# Tuning a nanobody against a helix-hairpin-helix protein

A glutamate at the very end of the target chain offers a binder both a negative charge and a place to make hydrogen bonds. It belongs to a site built mostly of loops, with a short stretch of helix, on a helix-hairpin-helix domain-containing protein from Ignavibacteriota.

Target sequence: MKELPAPLSININKAGIEILTTLPGIGLKTAEKIIALRDSKGGFKKLDELMEVKGIGAQKFNAIKKYLFIE

Starting nanobody (VHH): QVQLQESGGGLVQPGGSLRLSCAASGSIFSINAMGWYRQVPGKERELVATITRGGRTYFADSARGRFTISRGNAKNTVYLQMNNLKPEDTAVYYCWSADQYNPWANTWGQGTQVTVSS

Here is the predicted structure of the unmutated complex.
Amino acid sequence: MKELPAPLSININKAGIEILTTLPGIGLKTAEKIIALRDSKGGFKKLDELMEVKGIGAQKFNAIKKYLFIE
Amino acid sequence: QVQLQESGGGLVQPGGSLRLSCAASGSIFSINAMGWYRQVPGKERELVATITRGGRTYFADSARGRFTISRGNAKNTVYLQMNNLKPEDTAVYYCWSADQYNPWANTWGQGTQVTVSS
């Protein structure tokens, strides 16, 4: 938790637990929920789908989205 | 293991241009994104630009409009084109890479000095 990720450095559809927990405000439980939702969808199509995760509202989403991309 | 080698730094007059290069070698298939940070002595490293494997880019406000970032052929080299350079751009510029799987496998280059002075 010491260093924030670089912008556009995390592919949300490939990132594992260790990478997801580097995101501000994202702990182990939330990271597990992100992966579970990702798996149930067969991958995210848009970043704002992250707000379907309990614990990720608009404020937390806006804080993390700059680090993420989908490719 | 990824290794990064920067080049292209130097001394340039205000208003001038430089092109920095960063060549990645080793386990390059695990790289998600590459980019550039810079550091003025006594200050924290600050982001300049990033580019993803697919070519998306991000620029810090200080760089937007003056700098461009691109990938070379084979996508294991990244370039930072810096135009209209100003004295406040003086810094050591570090290439970095983001690993797809492990944050501890993110890698920094050794740095290249850019000095903008009349």

Residues are numbered sequentially along each chain, without an antibody numbering scheme. All structures and binding effects here are computed, and only experiments could confirm them.

At the start, the binder's CDR2 loop meets that terminal glutamate, E71, along with target P7, L8, F69 and I70. CDR3 reaches from target A6, S9 and K14 to the helical residues E18, I19 and T22. CDR1 rests on target F69, and the framework covers target A6 and P7. Each step makes one change to the best design so far, called the parent.

## Step 1: N102S

With the parent as the baseline, N102S keeps predicted affinity about level. In CDR3, asparagine only grazes target I19, and serine grazes E18 and I19. Both small polar residues seem to contribute little directly, and the parent stays.

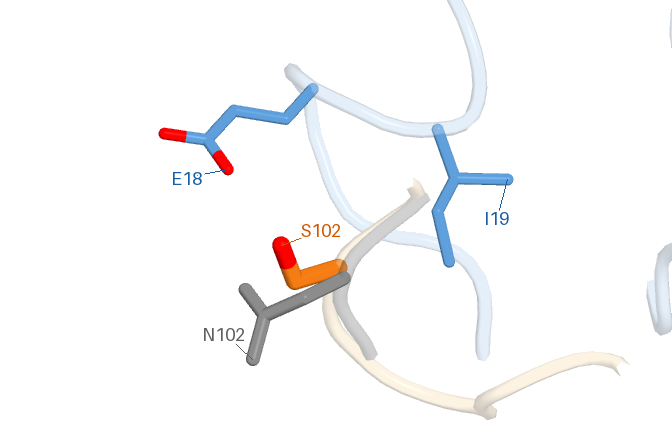
N102S beside target E18 and I19, with the old side chain gray, the new one orange and target residues blue. In every panel, a dashed line is a polar contact in that particular model; the text goes by what most predictions agree on, which may be fewer bonds.

## Step 2: G54Q

The G54Q variant is judged against the parent, and its predicted binding is far worse. The backbone of this CDR2 glycine hydrogen-bonds to target E71, whereas the variant has no reliable bound arrangement. A side chain may crowd or reshape the turn, so glycine remains.

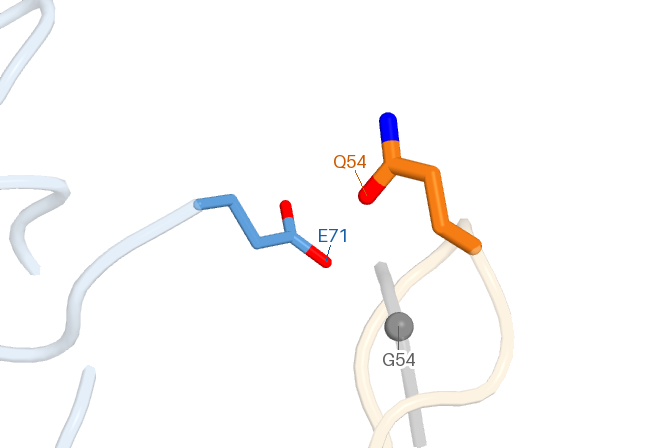
G54Q with target E71.

## Step 3: Y58N

The affinity predicted for Y58N trails the parent's by a wide margin. The CDR2 tyrosine lies against target P7 and L8, but with asparagine the binder cannot be placed with any certainty. A short amide probably cannot replace a broad ring on this nonpolar surface. The change is dropped.

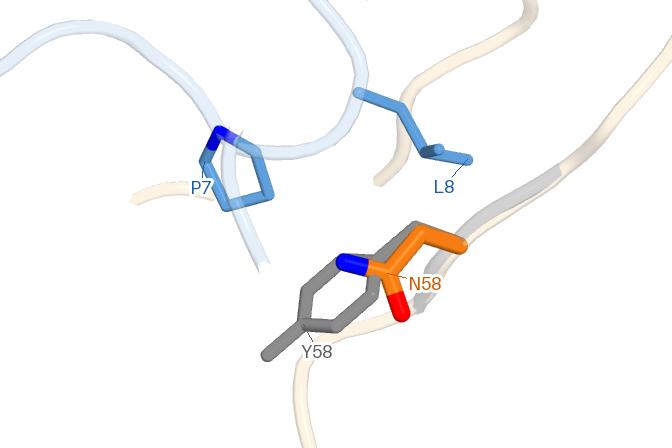
Y58N laid onto the parent's pose, with target P7 and L8.

## Step 4: A98V

With A98V, the modelled association with the target seems to deteriorate. Alanine in CDR3 sits against target S9, and the valine variant yields no dependable pose. Its branched side chain may be too bulky here. Alanine is retained.

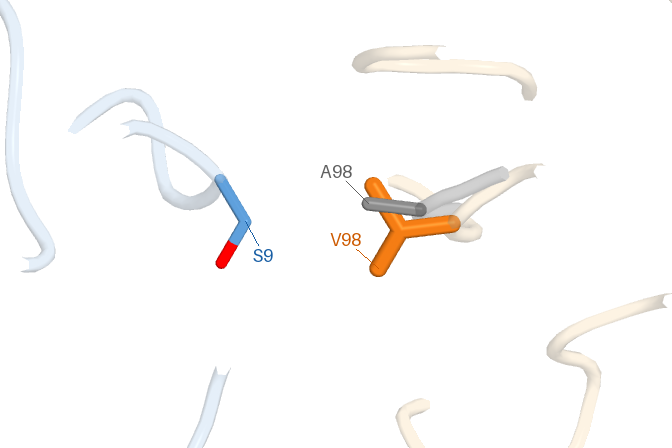
A98V next to target S9.

## Step 5: Y101Q

Relative to the parent, Y101Q raises predicted affinity. The CDR3 tyrosine only brushes target I19, while glutamine hydrogen-bonds to the backbone of target K14. That bond plausibly outweighs the packing lost elsewhere, between binder N32 and target F69 and between binder A98 and target S9. This variant becomes the parent.

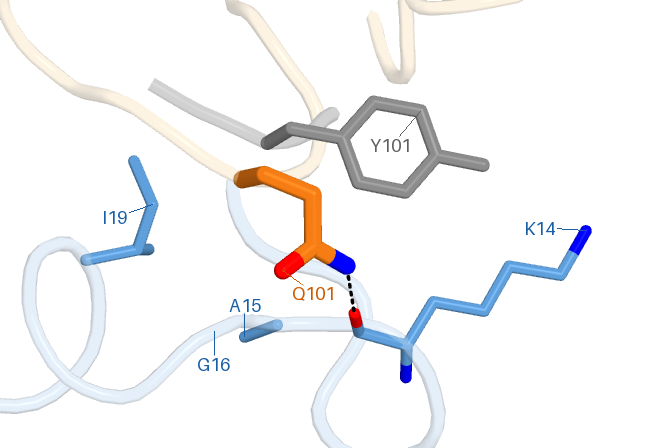
Y101Q with target K14, A15, G16 and I19.

## Step 6: Q101G

Set against the new parent, Q101G is predicted to bind far worse. Glycine removes the side chain that reaches the target's K14 backbone, and no clear binding mode emerges. Tyrosine supported a defined interface without that bond, so added flexibility in CDR3 may also be to blame. Q101 stays.

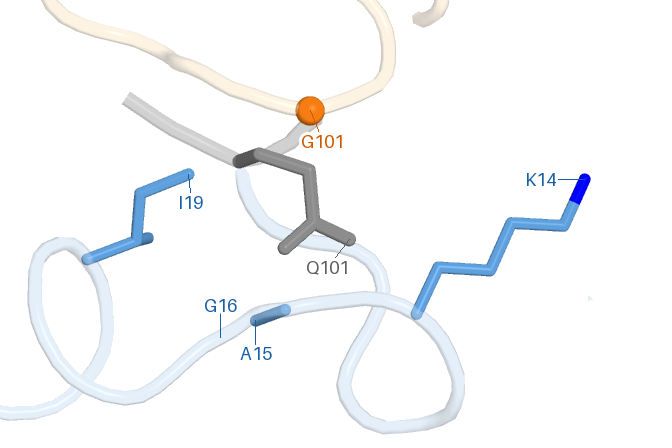
Q101G with target K14, A15, G16 and I19.

## Step 7: G54D

The computed affinity of G54D falls far below the parent's. Glycine's backbone bond to target E71 gives way to an uncertain pose. Aspartate could repel the glutamate, but neutral glutamine also fares badly, which suggests that this CDR2 turn needs glycine's size or backbone freedom. The change is discarded.

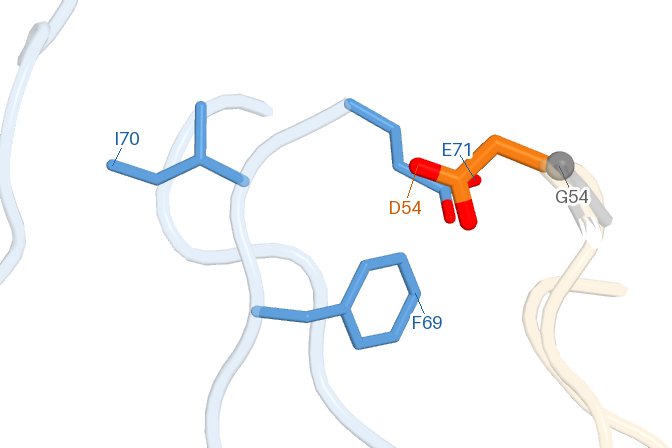
G54D laid onto the parent's pose, with target F69, I70 and E71.

## Step 8: R56L

With R56L, the predicted association seems to hold. In the starting design, this CDR2 arginine forms a salt bridge with target E71 and bonds to the I70 backbone, but in the current parent it leans on target L8. Leucine does the same, apparently standing in for arginine's hydrocarbon stem. With no clear gain, R56 is kept.

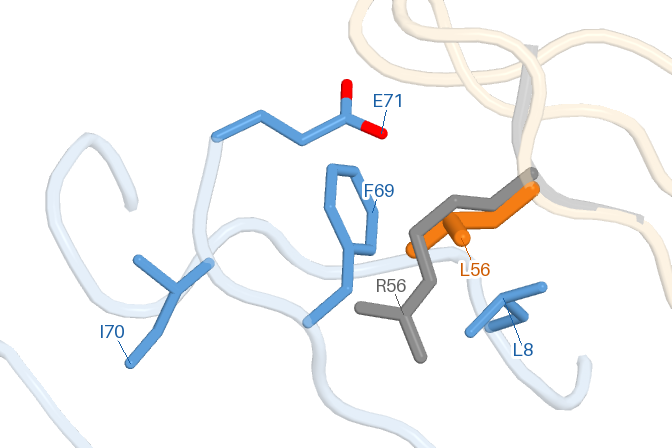
R56L among target L8, F69, I70 and E71.

## Step 9: T52M

Compared with the parent, T52M sharply lowers predicted affinity. This CDR2 threonine nestles against target L8 and F69 while hydrogen-bonding to E71, and the variant finds no settled position. Methionine is longer and lacks a hydroxyl, so it probably spoils both the fit and the bond. Threonine remains.

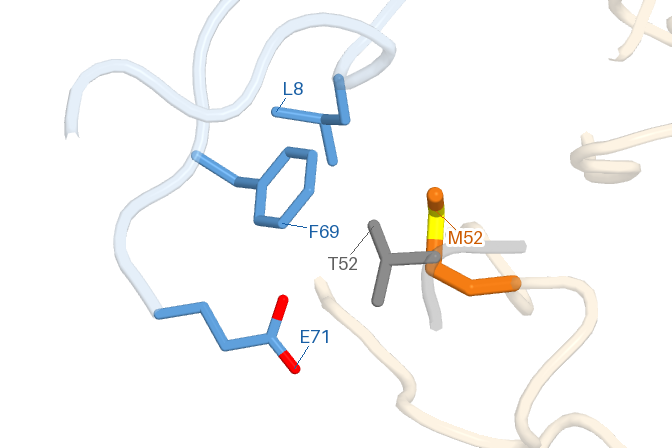
T52M with target L8, F69 and E71.

## Step 10: Y58N

Y58N is now assessed in the parent carrying Q101, and its computed binding is far worse. As before, tyrosine covers target P7 and L8, and the asparagine variant cannot be placed reliably. The gain in CDR3 does not appear to make this CDR2 ring dispensable, and Y58 stays.

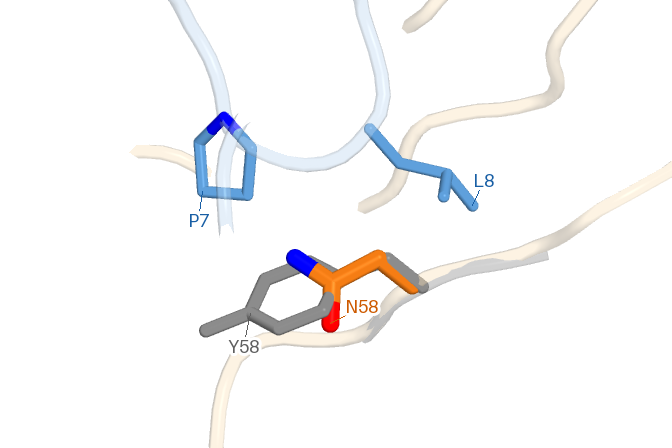
Y58N overlaid on the parent's pose, beside target P7 and L8.

## Step 11: N32G

The affinity expected from N32G lags far behind the parent's. This CDR1 asparagine makes only glancing contact with target S9, N11 and F69, yet glycine leaves the complex poorly defined. Such light contacts do not explain the loss, though a looser loop might. The parent is unchanged.

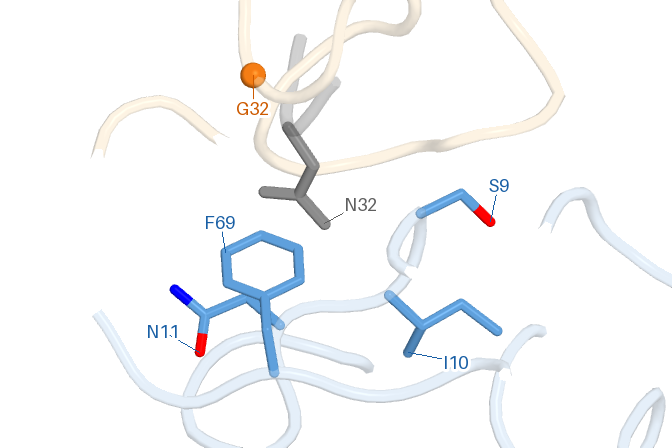
N32G near target S9, I10, N11 and F69.

## Step 12: Q100P

With Q100P, the modelled association seems to weaken greatly. The CDR3 glutamine rests against target K14, while the proline variant has no trustworthy pose. Proline both removes the long polar side chain and restricts the backbone, and either could matter. It is not carried forward.

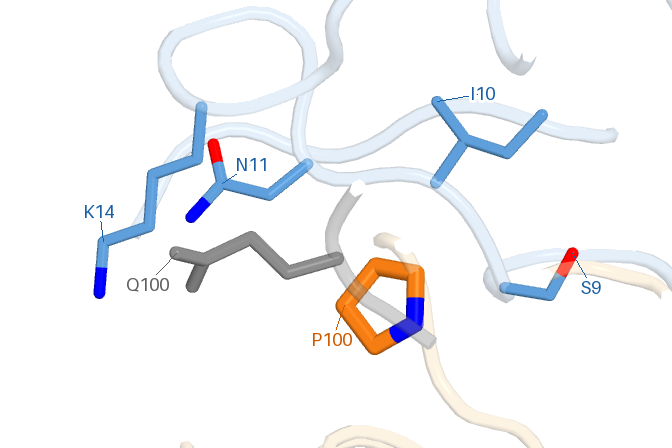
Q100P with target S9, I10, N11 and K14.

## Step 13: Q100A

Taking the parent as the baseline, Q100A lowers predicted affinity steeply. Alanine shortens the side chain that meets target K14, and the binder's placement is again uncertain. Because alanine lacks proline's backbone restriction, the two results together point to a need for glutamine's reach or polarity. Q100 is retained.

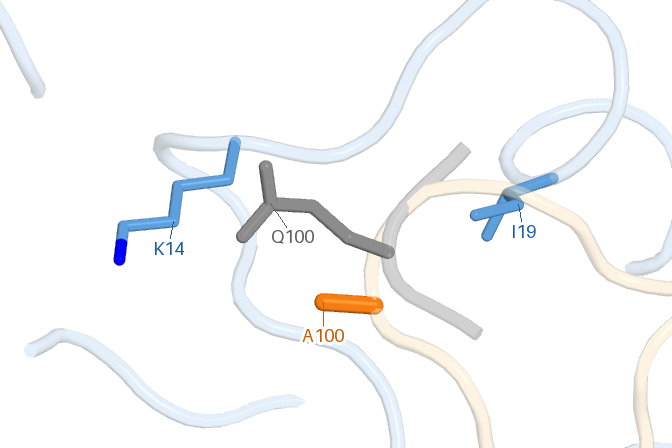
Q100A with target K14 and I19.

## Step 14: N102P

Weighed against the parent, N102P is predicted to bind worse. Asparagine skims target E18 and I19, whereas proline makes no consistent contact. Binder W104 gains packing on target I19, but binder Q101 loses its bond to the target's K14 backbone, and binder P103 loses its packing on target E18 and I19. Since serine is tolerated here, proline probably acts by bending CDR3 and displacing its neighbours. N102 stays.

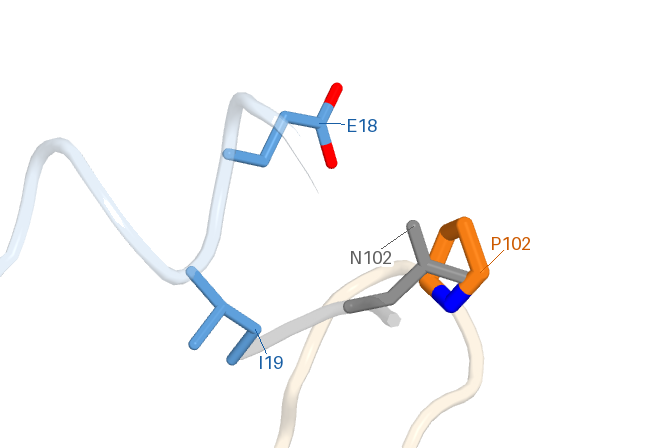
N102P beside target E18 and I19.

## Step 15: T50I

The predicted affinity of T50I falls far short of the parent's. This CDR2 threonine hydrogen-bonds to the backbone of target P7 and lies against L8, while the variant lacks a convincing pose. Isoleucine keeps the branched shape, so the missing hydroxyl or extra bulk is the likely cause. The change is dropped.

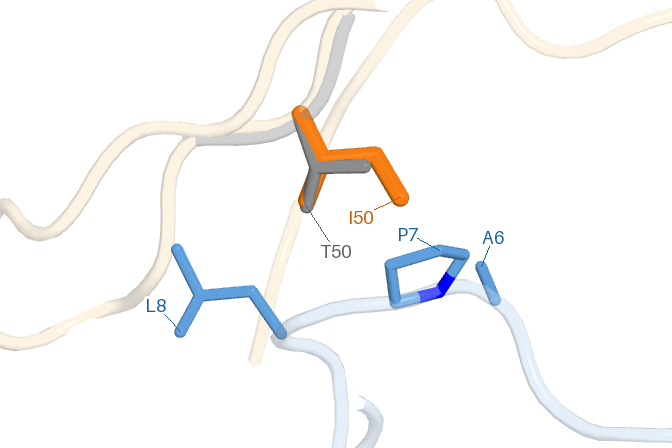
T50I laid onto the parent's pose, with target A6, P7 and L8.

## Step 16: Y58E

With Y58E, the computed association seems to deteriorate severely. Tyrosine's fit against target P7 and L8 is replaced by an unresolved arrangement. Burying a carboxylate against nonpolar residues is generally costly, which may add to the loss of the ring. Tyrosine is kept.

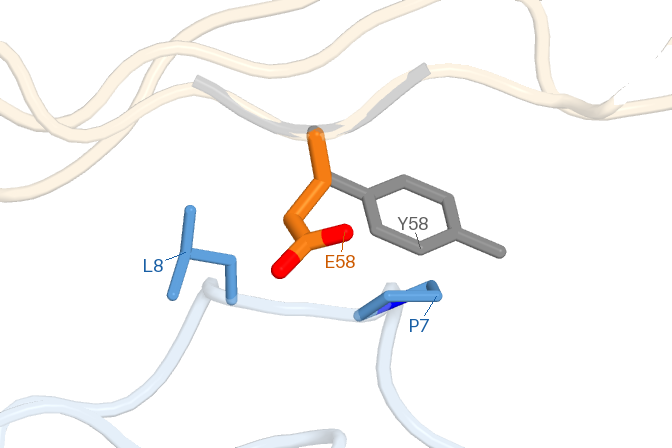
Y58E laid onto the parent's pose, with target P7 and L8.

## Step 17: Y58R

Against the parent, Y58R greatly lowers expected affinity. Arginine is long and has a flat tip, yet it gives no dependable pose in place of tyrosine's contact with target P7 and L8. Neutral, negative and positive polar replacements all do poorly, suggesting that the ring is what matters. Y58 remains.

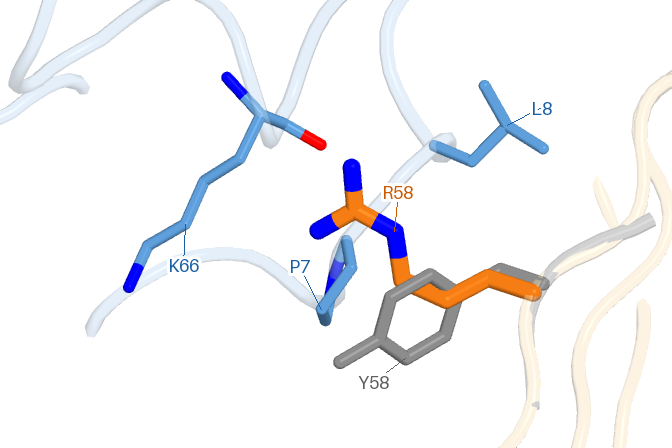
Y58R laid onto the parent's pose, with target P7, L8 and K66.

## Step 18: T50W

The T50W variant is compared with the parent, and its modelled binding is far worse. Threonine's bond to the target's P7 backbone and its contact with L8 give way to an ill-defined complex. Like isoleucine, tryptophan is larger and has no hydroxyl, so the position seems to suit a small hydrogen-bond donor. T50 stays.

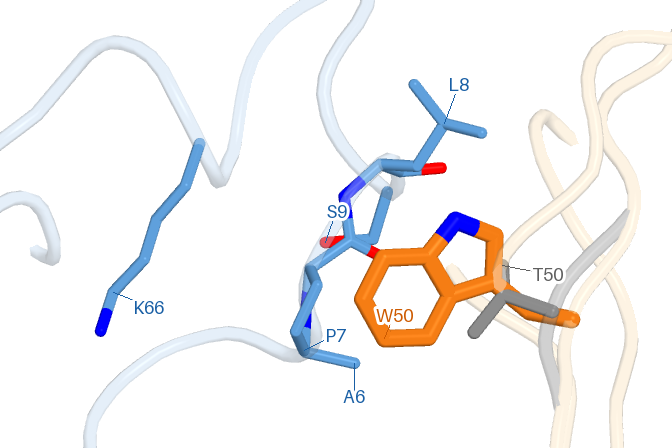
T50W laid onto the parent's pose, with target A6, P7, L8, S9 and K66.

## Step 19: N32H

The affinity predicted for N32H far exceeds the parent's. Where the CDR1 asparagine only brushes target S9, N11 and F69, histidine settles against N11 and K14. Its ring offers a broader surface while staying polar, which may suit these polar loop residues.

Elsewhere, binder A33 gains packing on target F69, binder L47 meets target A6, and binder Q100 hydrogen-bonds to the target's S9 backbone, while binder W96 loses its packing on S9. Part of the benefit may therefore come from a wider adjustment of the interface. The change is kept.

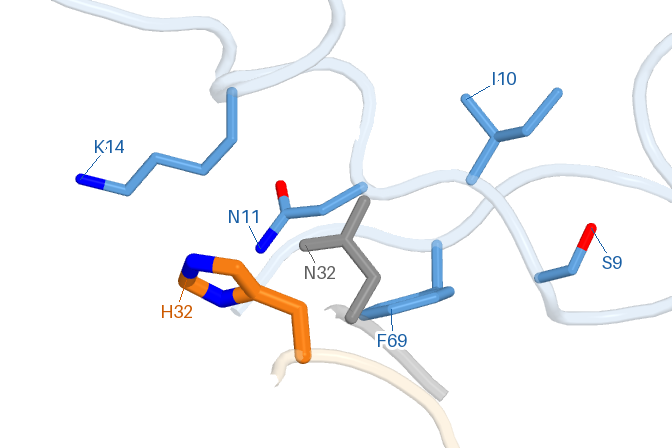
N32H with target S9, I10, N11, K14 and F69.

## The resulting design

The best design carries Y101Q and N32H. It has a well-defined modelled interface and is predicted to bind far better than the starting nanobody.

Final sequence: QVQLQESGGGLVQPGGSLRLSCAASGSIFSIHAMGWYRQVPGKERELVATITRGGRTYFADSARGRFTISRGNAKNTVYLQMNNLKPEDTAVYYCWSADQQNPWANTWGQGTQVTVSS

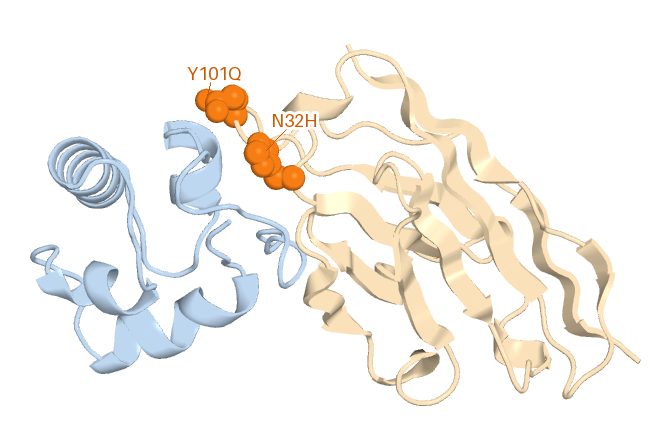
The whole final complex, with the target pale blue, the binder pale orange and the side chains from N32H and Y101Q as orange spheres.

## What this target wants from a binder

In CDR2, the predictions favor an aromatic Y58 over target P7 and L8, and a small hydroxyl-bearing T50 at the P7 backbone. They also favor T52, which combines packing on target L8 and F69 with a bond to E71, and glycine at 54, whose backbone bonds to the same glutamate. Binder R56 forms a salt bridge with E71 in the final model, but leucine's similar showing suggests that the charge is optional.

Around target S9 to G16, the predictions favor polar side chains with enough reach. Binder H32 lies against target N11 and K14, binder Q100 bonds to the target backbone at S9, N11 and G16, and binder Q101 bonds to it at K14. Binder P103 and W104 cover the target helix, although no step tests them directly.

The predictions argue against glycine at binder positions 32 and 101, proline at 100 and 102, and trimming Q100 to alanine. They also disfavor larger nonpolar residues at 50, 52 and 98, glutamine or aspartate at 54, and polar, nonaromatic replacements for Y58. Overall, they favor preserving the close fit of CDR2 while giving lightly engaged positions side chains that can reach the target loop around K14.